# Reading nanobody substitutions against a Myb/SANT-like domain

The target was a Myb/SANT-like DNA-binding domain-containing protein from Rhizophagus irregularis, or possibly one domain of it: MAALVPFVPPPPPPFQWTINAARQLIAERRNLHQQFERIANRHHVNAWTIIANRVFAATGFAATSRQCSTKWNTLKRGYENLSRIINNNDDDILIISPNSFNRACFANMNDEFWLQTGNYY

The starting design was this nanobody: QVQLVESGGGLVQAGGSLRLSCTASGYNGSFYAMAWYRQAPGKERELVAAILVNGVTGYADSVKGRFTISRDNTKNTVSLQMDSLKPEDTAVYYCNAIIADDETDSNEEFWGQGTQVTVSS

The two are predicted to dock like this:
């Protein structure tokens, strides 16, 4: 008979974004894009706080405003890298990178909304 | 040392109510997020409800409208009011608290020992 062992929670994992939370982050950044164009850079933390709150409310993922803005920059770089591979007709493009995170978010970003200016509003 | 202590679990008939409470000790600040997770036998631990330090809440779809999370930042206490309980809500419920660390993308995460909730038909 095994001895009774108290439950010891595992050590906390490193902070890691889920695909669901990242997709929500992209959606919320899209929703606020016009605010990012209208406000001074020193006030972008306020917009990122709104995004962090909305991601949390939608998914339960507890990221701070800085963690959200940092992840957004990473997502943009992942999109740029995958877009470059697709657009360059590389002979190896038929063997697209197995990075499933970047592939899972690619369609959410292919309108390239962050490159659009206030000329659309 | 940060310690989370849950209370309020027990046996209740379907349609009934329970209120879970969790109090943190060993931390003088406010946690960035507090949450309730649950784990039924043979299933993965799942988020039930979460609340940020600023009061923003998020809920799993399966409990929306039936469960209400609240927190008291001065006492570092989080509560879960569970109404209209169903046998499917039977699980061990775990308190979770997070101290966010912007500089390292690493959050400190703390877990309670769990409290059993059993809903009989």
């Amino acid at each position: 008979m095994a001895a009774l062992v108290p439950f010891v929670p595992p050590p906390p994992p490193p902070f890691q974004w889920t695909i669901n939370a990242a997709r929500q982050l992209i959606a919320e950044r899209r929703n606020l894009h016009q605010q990012f164009e209208r406000i001074a850079n020193r006030h972008h933390v306020n917009a990122w706080t709104i995004i962090a709150n909305r991601v949390f409310a939608a998914t339960g993922f507890a990221a701070t405003s800085r963690q959200c803005s940092t992840k957004w920059n990473t997502l943009k770089r992942g999109y740029e890298n995958l877009s470059r591979i697709i657009n360059n007709n590389d002979d190896d493009i038929l063997i697209i990178s197995p990075n499933s995170f970047n592939r899972a978010c690619f369609a959410n970003m292919n309108d390239e909304f962050w490159l659009q200016t206030g000329n659309y509003y | 040392q940060v310690q989370l202590v849950e209370s309020g679990g027990g046996l209740v008939q379907a349609g009934g109510s329970l209120r879970l409470s969790c109090t943190a000790s060993g931390y003088n600040g406010s946690f960035y997020a507090m949450a309730w997770y649950r784990q039924a036998p043979g299933k993965e631990r799942e988020l039930v409800a979460a609340i940020l330090v600023n009061g923003v809440t998020g809920y799993a779809d399966s409990v929306k409208g039936r469960f209400t999370i609240s927190r008291d930042n001065t006492k570092n206490t989080v509560s879960l009011q569970m109404d209209s309980l169903k046998p499917e809500d039977t699980a061990v419920y775990y308190c979770n608290a997070i101290i966010a660390d912007d500089e390292t993308d690493s959050n400190e995460e703390f877990w309670g020992q769990g409290t059993q909730v059993t809903v009989s038909s």

The site spanned target residues N53, F56, A57, T59, R66, Q67 and T70 in helices, and F15, G60, A62, A63 and T64 in loops. Both chains are numbered sequentially, without an antibody numbering scheme.

In the starting model, the binder's Y32 in CDR1 lay against target A62, A63 and T64 and hydrogen bonded to the A63 backbone. Binder A33, A50 and L52 gathered around target F56, while binder V56 rested on target N53. From CDR3, D102 hydrogen bonded to target T64 and packed against T64 and R66, and N107 met target F15 and hydrogen bonded to Q67.

Each round made substitutions in the working design, the best binder so far, and was compared with it. All structures and effects on binding were computed rather than measured, so they may be mistaken.

## Round 1: A33T + A50I + E109D

A33T + A50I + E109D was predicted to diminish binding. Binder A33 in CDR1 and A50 in CDR2 had both packed against target F56, while E109 in CDR3 only grazed target P12 and P13. The variant could not be placed reliably on the target. Two branched side chains may have crowded an aromatic ring that alanine fitted, though no substitution was isolated. The starting design was kept.

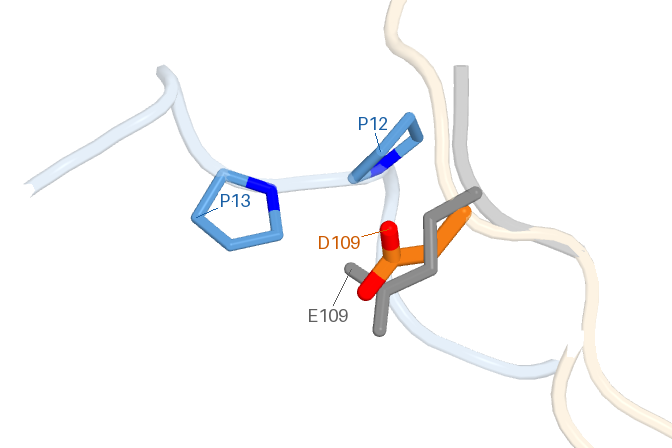
Binder E109D near target P12 and P13, with the variant overlaid on the earlier pose, the old side chain in gray, the new one in orange and target residues in blue. Each close-up shows one of several predicted models, with close polar atoms joined by dashes; the description keeps to bonds found in a majority of the models.

## Round 2: I51K + L52F + D105I

Predicted binding fell with I51K + L52F + D105I, and all three were dropped. In CDR2, L52 had packed against target F56, which I51 only brushed. D105 in CDR3 had lightly touched target F15, Q67 and T70. No dependable pose emerged to show new contacts. Position 51 usually faces a nanobody's core, where a charge is costly, and phenylalanine may have fitted less well than leucine.

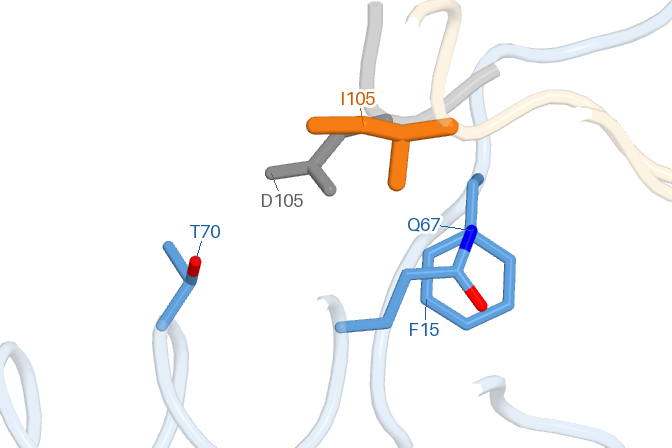
Binder D105I with target F15, Q67 and T70.

## Round 3: T104R

T104R was predicted to boost binding and entered the working design. Neither threonine nor arginine at this CDR3 position kept a steady contact with the target, so the contacts did not explain the gain. A positive charge might have steadied this very acidic loop, but that is conjecture.

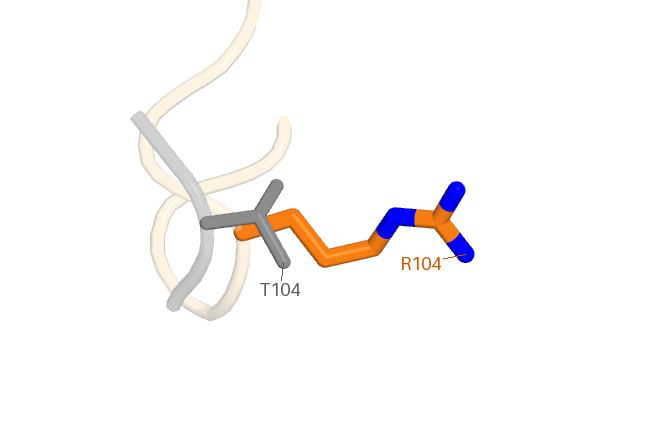
Binder T104R, with no target residue close enough to be drawn.

## Round 4: D105S + N107Y

With D105S + N107Y, predicted binding diminished sharply. Binder D105 had only skimmed target F15 and Q67, but N107 packed against F15 and hydrogen bonded to both Q67 and the A62 backbone. The variant's placement was uncertain. A small amide can donate and accept hydrogen bonds in a tight space, and a tyrosine ring probably could not reproduce that arrangement. Neither substitution was kept.

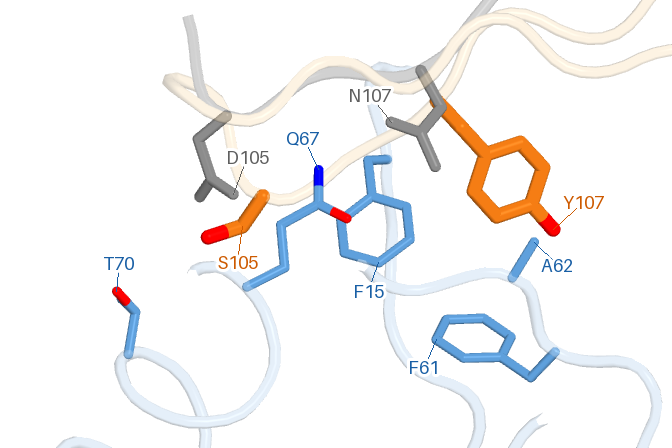
Binder N107Y and D105S overlaid on the earlier pose, near target F15, F61, A62, Q67 and T70.

## Round 5: I51Y + N54L

I51Y + N54L was predicted to diminish binding greatly and was discarded. In CDR2, I51 had made slight contact with target F56, and N54 had hydrogen bonded to target N53. The model found no convincing arrangement for the new complex. Leucine cannot form a side-chain hydrogen bond, and tyrosine may have been too bulky for position 51, so either could have contributed.

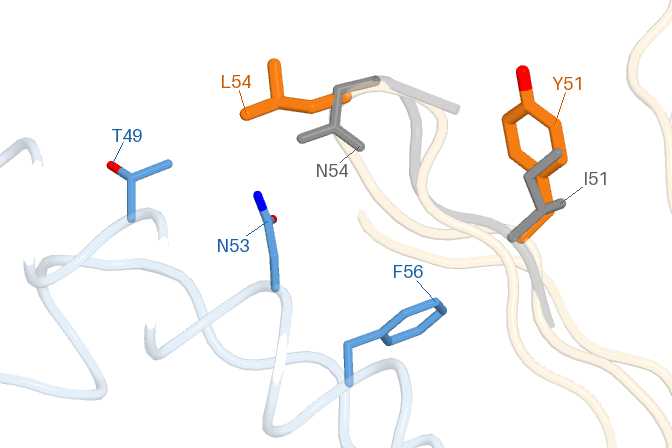
Binder N54L and I51Y overlaid on the earlier pose, near target T49, N53 and F56.

## Round 6: Y32W + N54L

A large drop in predicted binding followed Y32W + N54L, leaving the working design unchanged. Binder Y32 had covered target A62, A63 and T64 and hydrogen bonded to the A63 backbone. Tryptophan is wider and carries its polar group elsewhere, while N54L again removed the amide facing target N53. With no reliable pose and no test of N54L alone, their effects could not be separated.

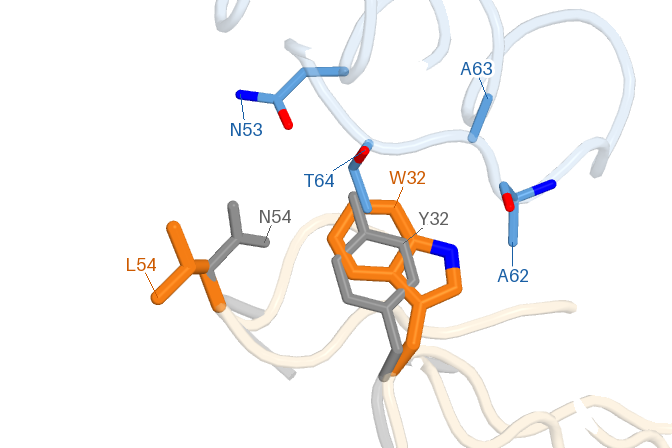
Binder Y32W and N54L overlaid on the earlier pose, near target N53, A62, A63 and T64.

## Round 7: Y32F + D101E + D102N

Y32F + D101E + D102N was predicted to diminish binding severely. The variant lacked a trustworthy pose and was set aside. Binder Y32 lost the hydroxyl that probably bonded to the target A63 backbone. D102, which had hydrogen bonded to target T64, lost its negative charge beside target R66. D101, lengthened here, had only grazed target Q67. Substitutions that look conservative can still remove the very group an interface uses.

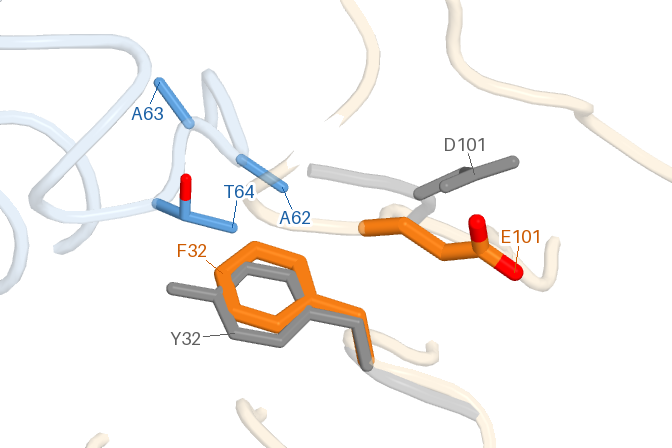
Binder Y32F and D101E overlaid on the earlier pose, near target A62, A63 and T64.

## Round 8: I51V + D105N + S106L

I51V + D105N + S106L left predicted binding about the same. Binder V51 brushed target F56 as isoleucine had. In CDR3, D105 and S106 had both skimmed target F15 and Q67. Now the N105 backbone hydrogen bonded to the F15 backbone, and L106 packed against target P14. These new contacts brought no net advantage, so none of the substitutions was carried forward.

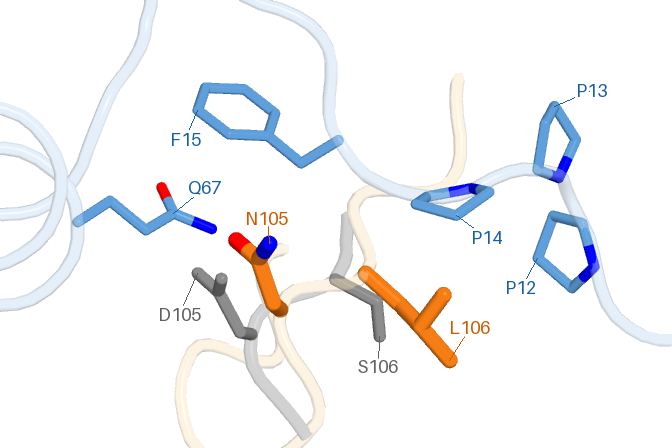
Binder S106L and D105N with target P12, P13, P14, F15 and Q67.

## Round 9: G29F

On its own, G29F was predicted to diminish binding markedly. This CDR1 glycine had no steady target contact, yet replacing it left the complex without a credible pose. Glycine permits backbone angles that other residues disfavor, so phenylalanine may have distorted the loop carrying binder Y32. The glycine stayed.

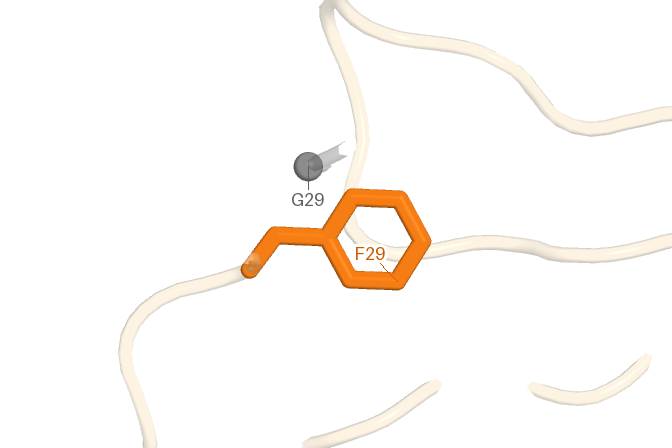
Binder G29F, with no target residue near enough to be shown.

## Round 10: E103D + N107Q

The pair E103D + N107Q was predicted to boost binding, and both joined the working design. Binder E103 had hardly reached target R66, whereas the shorter D103 formed a salt bridge with it. Q107 preserved the packing against target F15 and the hydrogen bonds to Q67 and the A62 backbone, presumably because it retained an amide.

Elsewhere, binder V56 gained packing against target F56, binder A33 lost it, and the binder's S106 backbone gained a hydrogen bond to target Q67. The salt bridge was a plausible source of the gain, but neither substitution was tried alone.

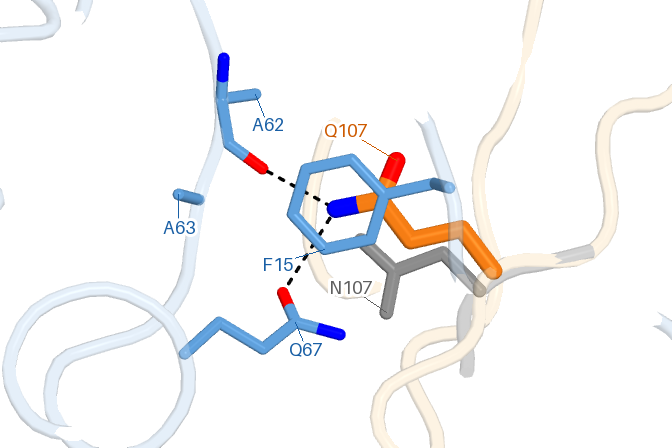
Binder N107Q with target F15, A62, A63 and Q67.

## Round 11: N28T

N28T made no appreciable difference to predicted binding and was not adopted. Neither residue at this CDR1 position held a steady target contact. Unlike the neighboring glycine, this asparagine seemed replaceable, at least by another small polar residue.

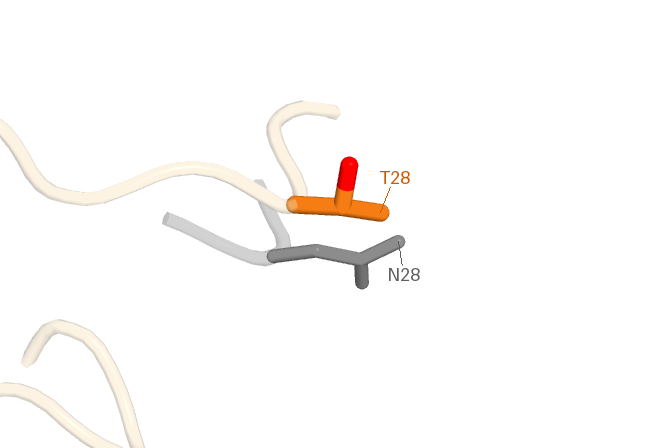
Binder N28T, with no target residue within drawing range.

## Round 12: E109H

Predicted binding was essentially unchanged by E109H. The CDR3 glutamate had no steady target contact at this stage, while histidine packed against target P13. Binder D105 also settled against target T70, but binder V56 lost its packing on target N53. These shifts may have offset one another, and the working design stayed as it was.

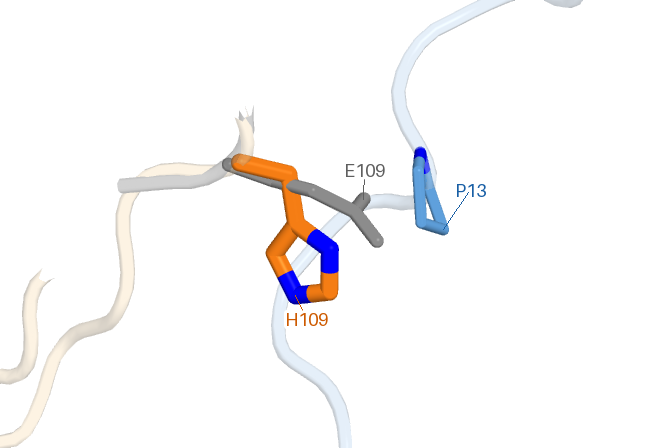
Binder E109H near target P13, with the old binder overlaid on the new pose.

## Round 13: F31P + G58S + E109H

F31P + G58S + E109H was predicted to boost binding greatly, and all three were carried forward. In CDR2, G58 had only grazed target F56. Serine there hydrogen bonded to the backbone of target F56, A57 and G60 and packed against F56 and A57. A small hydroxyl suits such a spot at the end of a helix, where backbone groups lack their usual partners.

Binder positions 31 and 109 had no steady target contact before or after, and E109H alone had been neutral. G58S was therefore the likeliest contributor, although proline might also have helped by stiffening CDR1.

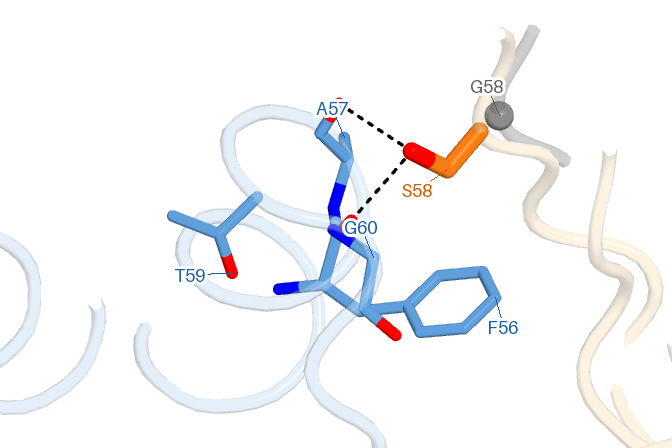
Binder G58S with target F56, A57, T59 and G60.

## Round 14: D105V

D105V was predicted to diminish binding, so the aspartate stayed. It had only skimmed target F15, Q67 and T70. Valine packed against T70, but binder D102 lost its packing against target R66. A branched hydrophobic residue may have shifted CDR3, gaining one contact at the expense of a more useful one. That reading fitted the earlier tolerance of the similarly shaped asparagine, albeit alongside other substitutions.

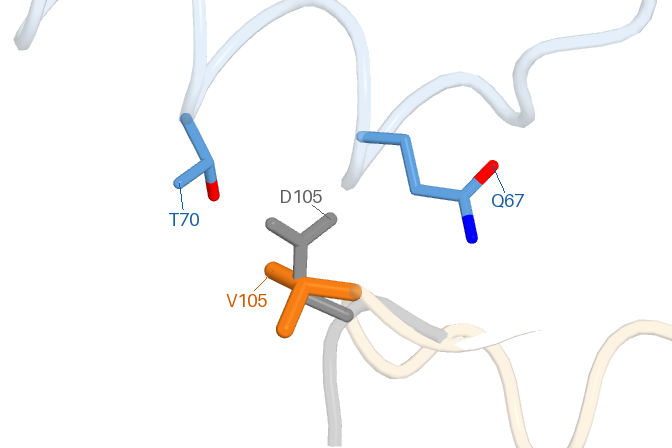
Binder D105V near target Q67 and T70, with the old binder overlaid on the new pose.

## Round 15: L52K + S58I + S106R

Predicted binding dropped steeply with L52K + S58I + S106R, and the set was discarded. Binder K52 still packed against target F56 and added a hydrogen bond to target N53. R106 kept the bond from its backbone to target Q67. I58 packed against target F56, T59 and G60, but the serine's hydrogen bonds to the target backbone were gone. Their loss was the most evident explanation, though a charge beside the F56 ring could also have been costly.

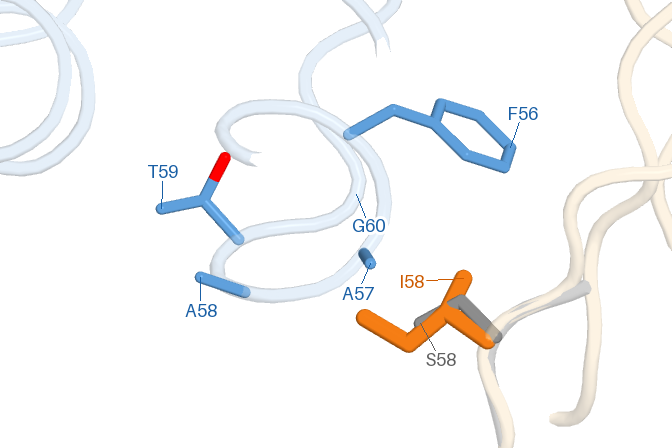
Binder S58I near target F56, A57, A58, T59 and G60, with the old binder overlaid on the new pose.

## Round 16: T57V

T57V had little effect on predicted binding and was not kept. Threonine and valine have similar shapes, and at this CDR2 position both just brushed target F56 and A57. The threonine's hydroxyl apparently contributed little.

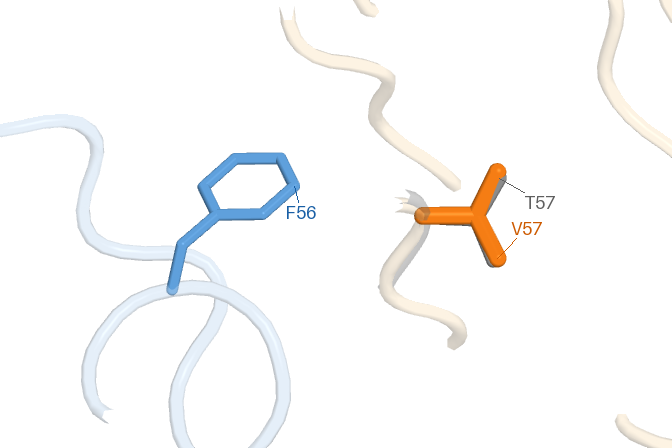
Binder T57V near target F56, with the old binder overlaid on the new pose.

## Round 17: A50Y + D102E + S106L

A50Y + D102E + S106L was predicted to diminish binding substantially. It yielded no reliable pose and was dropped. Tyrosine put a large ring where binder A50 had fitted against target F56. Glutamate kept the charge of binder D102 but lengthened it, perhaps misaligning its contacts with target T64 and R66. S106 had bonded to target Q67 through its backbone, and leucine had been tolerated there in round 8, making the other two substitutions likelier causes.

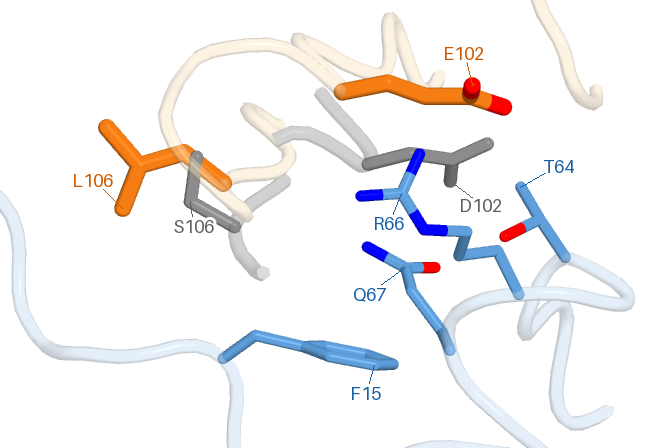
Binder D102E and S106L overlaid on the earlier pose, near target F15, T64, R66 and Q67.

## The resulting design

The best design overall came from round 13 and carried F31P + G58S + E103D + T104R + N107Q + E109H: QVQLVESGGGLVQAGGSLRLSCTASGYNGSPYAMAWYRQAPGKERELVAAILVNGVTSYADSVKGRFTISRDNTKNTVSLQMDSLKPEDTAVYYCNAIIADDDRDSQEHFWGQGTQVTVSS

It was predicted to bind far better than the starting design, and its interface was modelled with confidence.

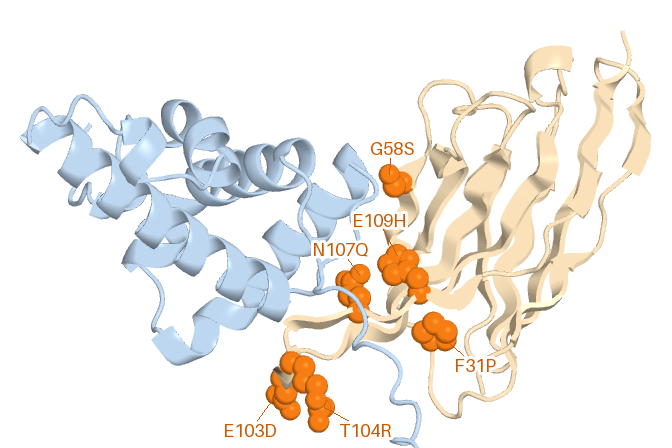
The whole final complex, with the target in pale blue, the binder in pale orange and side chains that differ from the start as orange spheres.

## What this target wants from a binder

Around target F56, the predictions favored compact nonpolar side chains at binder A50, L52 and V56, with framework L47 resting on target G60. They also favored a small hydroxyl at binder S58 to engage the backbone of target F56, A57 and G60, and an amide at binder N54 facing target N53.

Along the rest of the site, they favored binder Y32 against target A62, A63 and T64, and short acidic side chains at binder D102 and D103 by target T64 and R66. An amide at binder Q107 linked target F15, A62 and Q67, supported by the binder's S106 backbone. Arginine at binder position 104 was preferred for reasons the contacts did not reveal.

The predictions disfavored phenylalanine at binder G29 and valine at binder D105, each tested alone. Less certainly, because the substitutions came in groups, they argued against bulk at binder positions 33, 50 and 52, a charged or aromatic residue at 51, and trading well-placed polar groups for extra hydrophobic contact.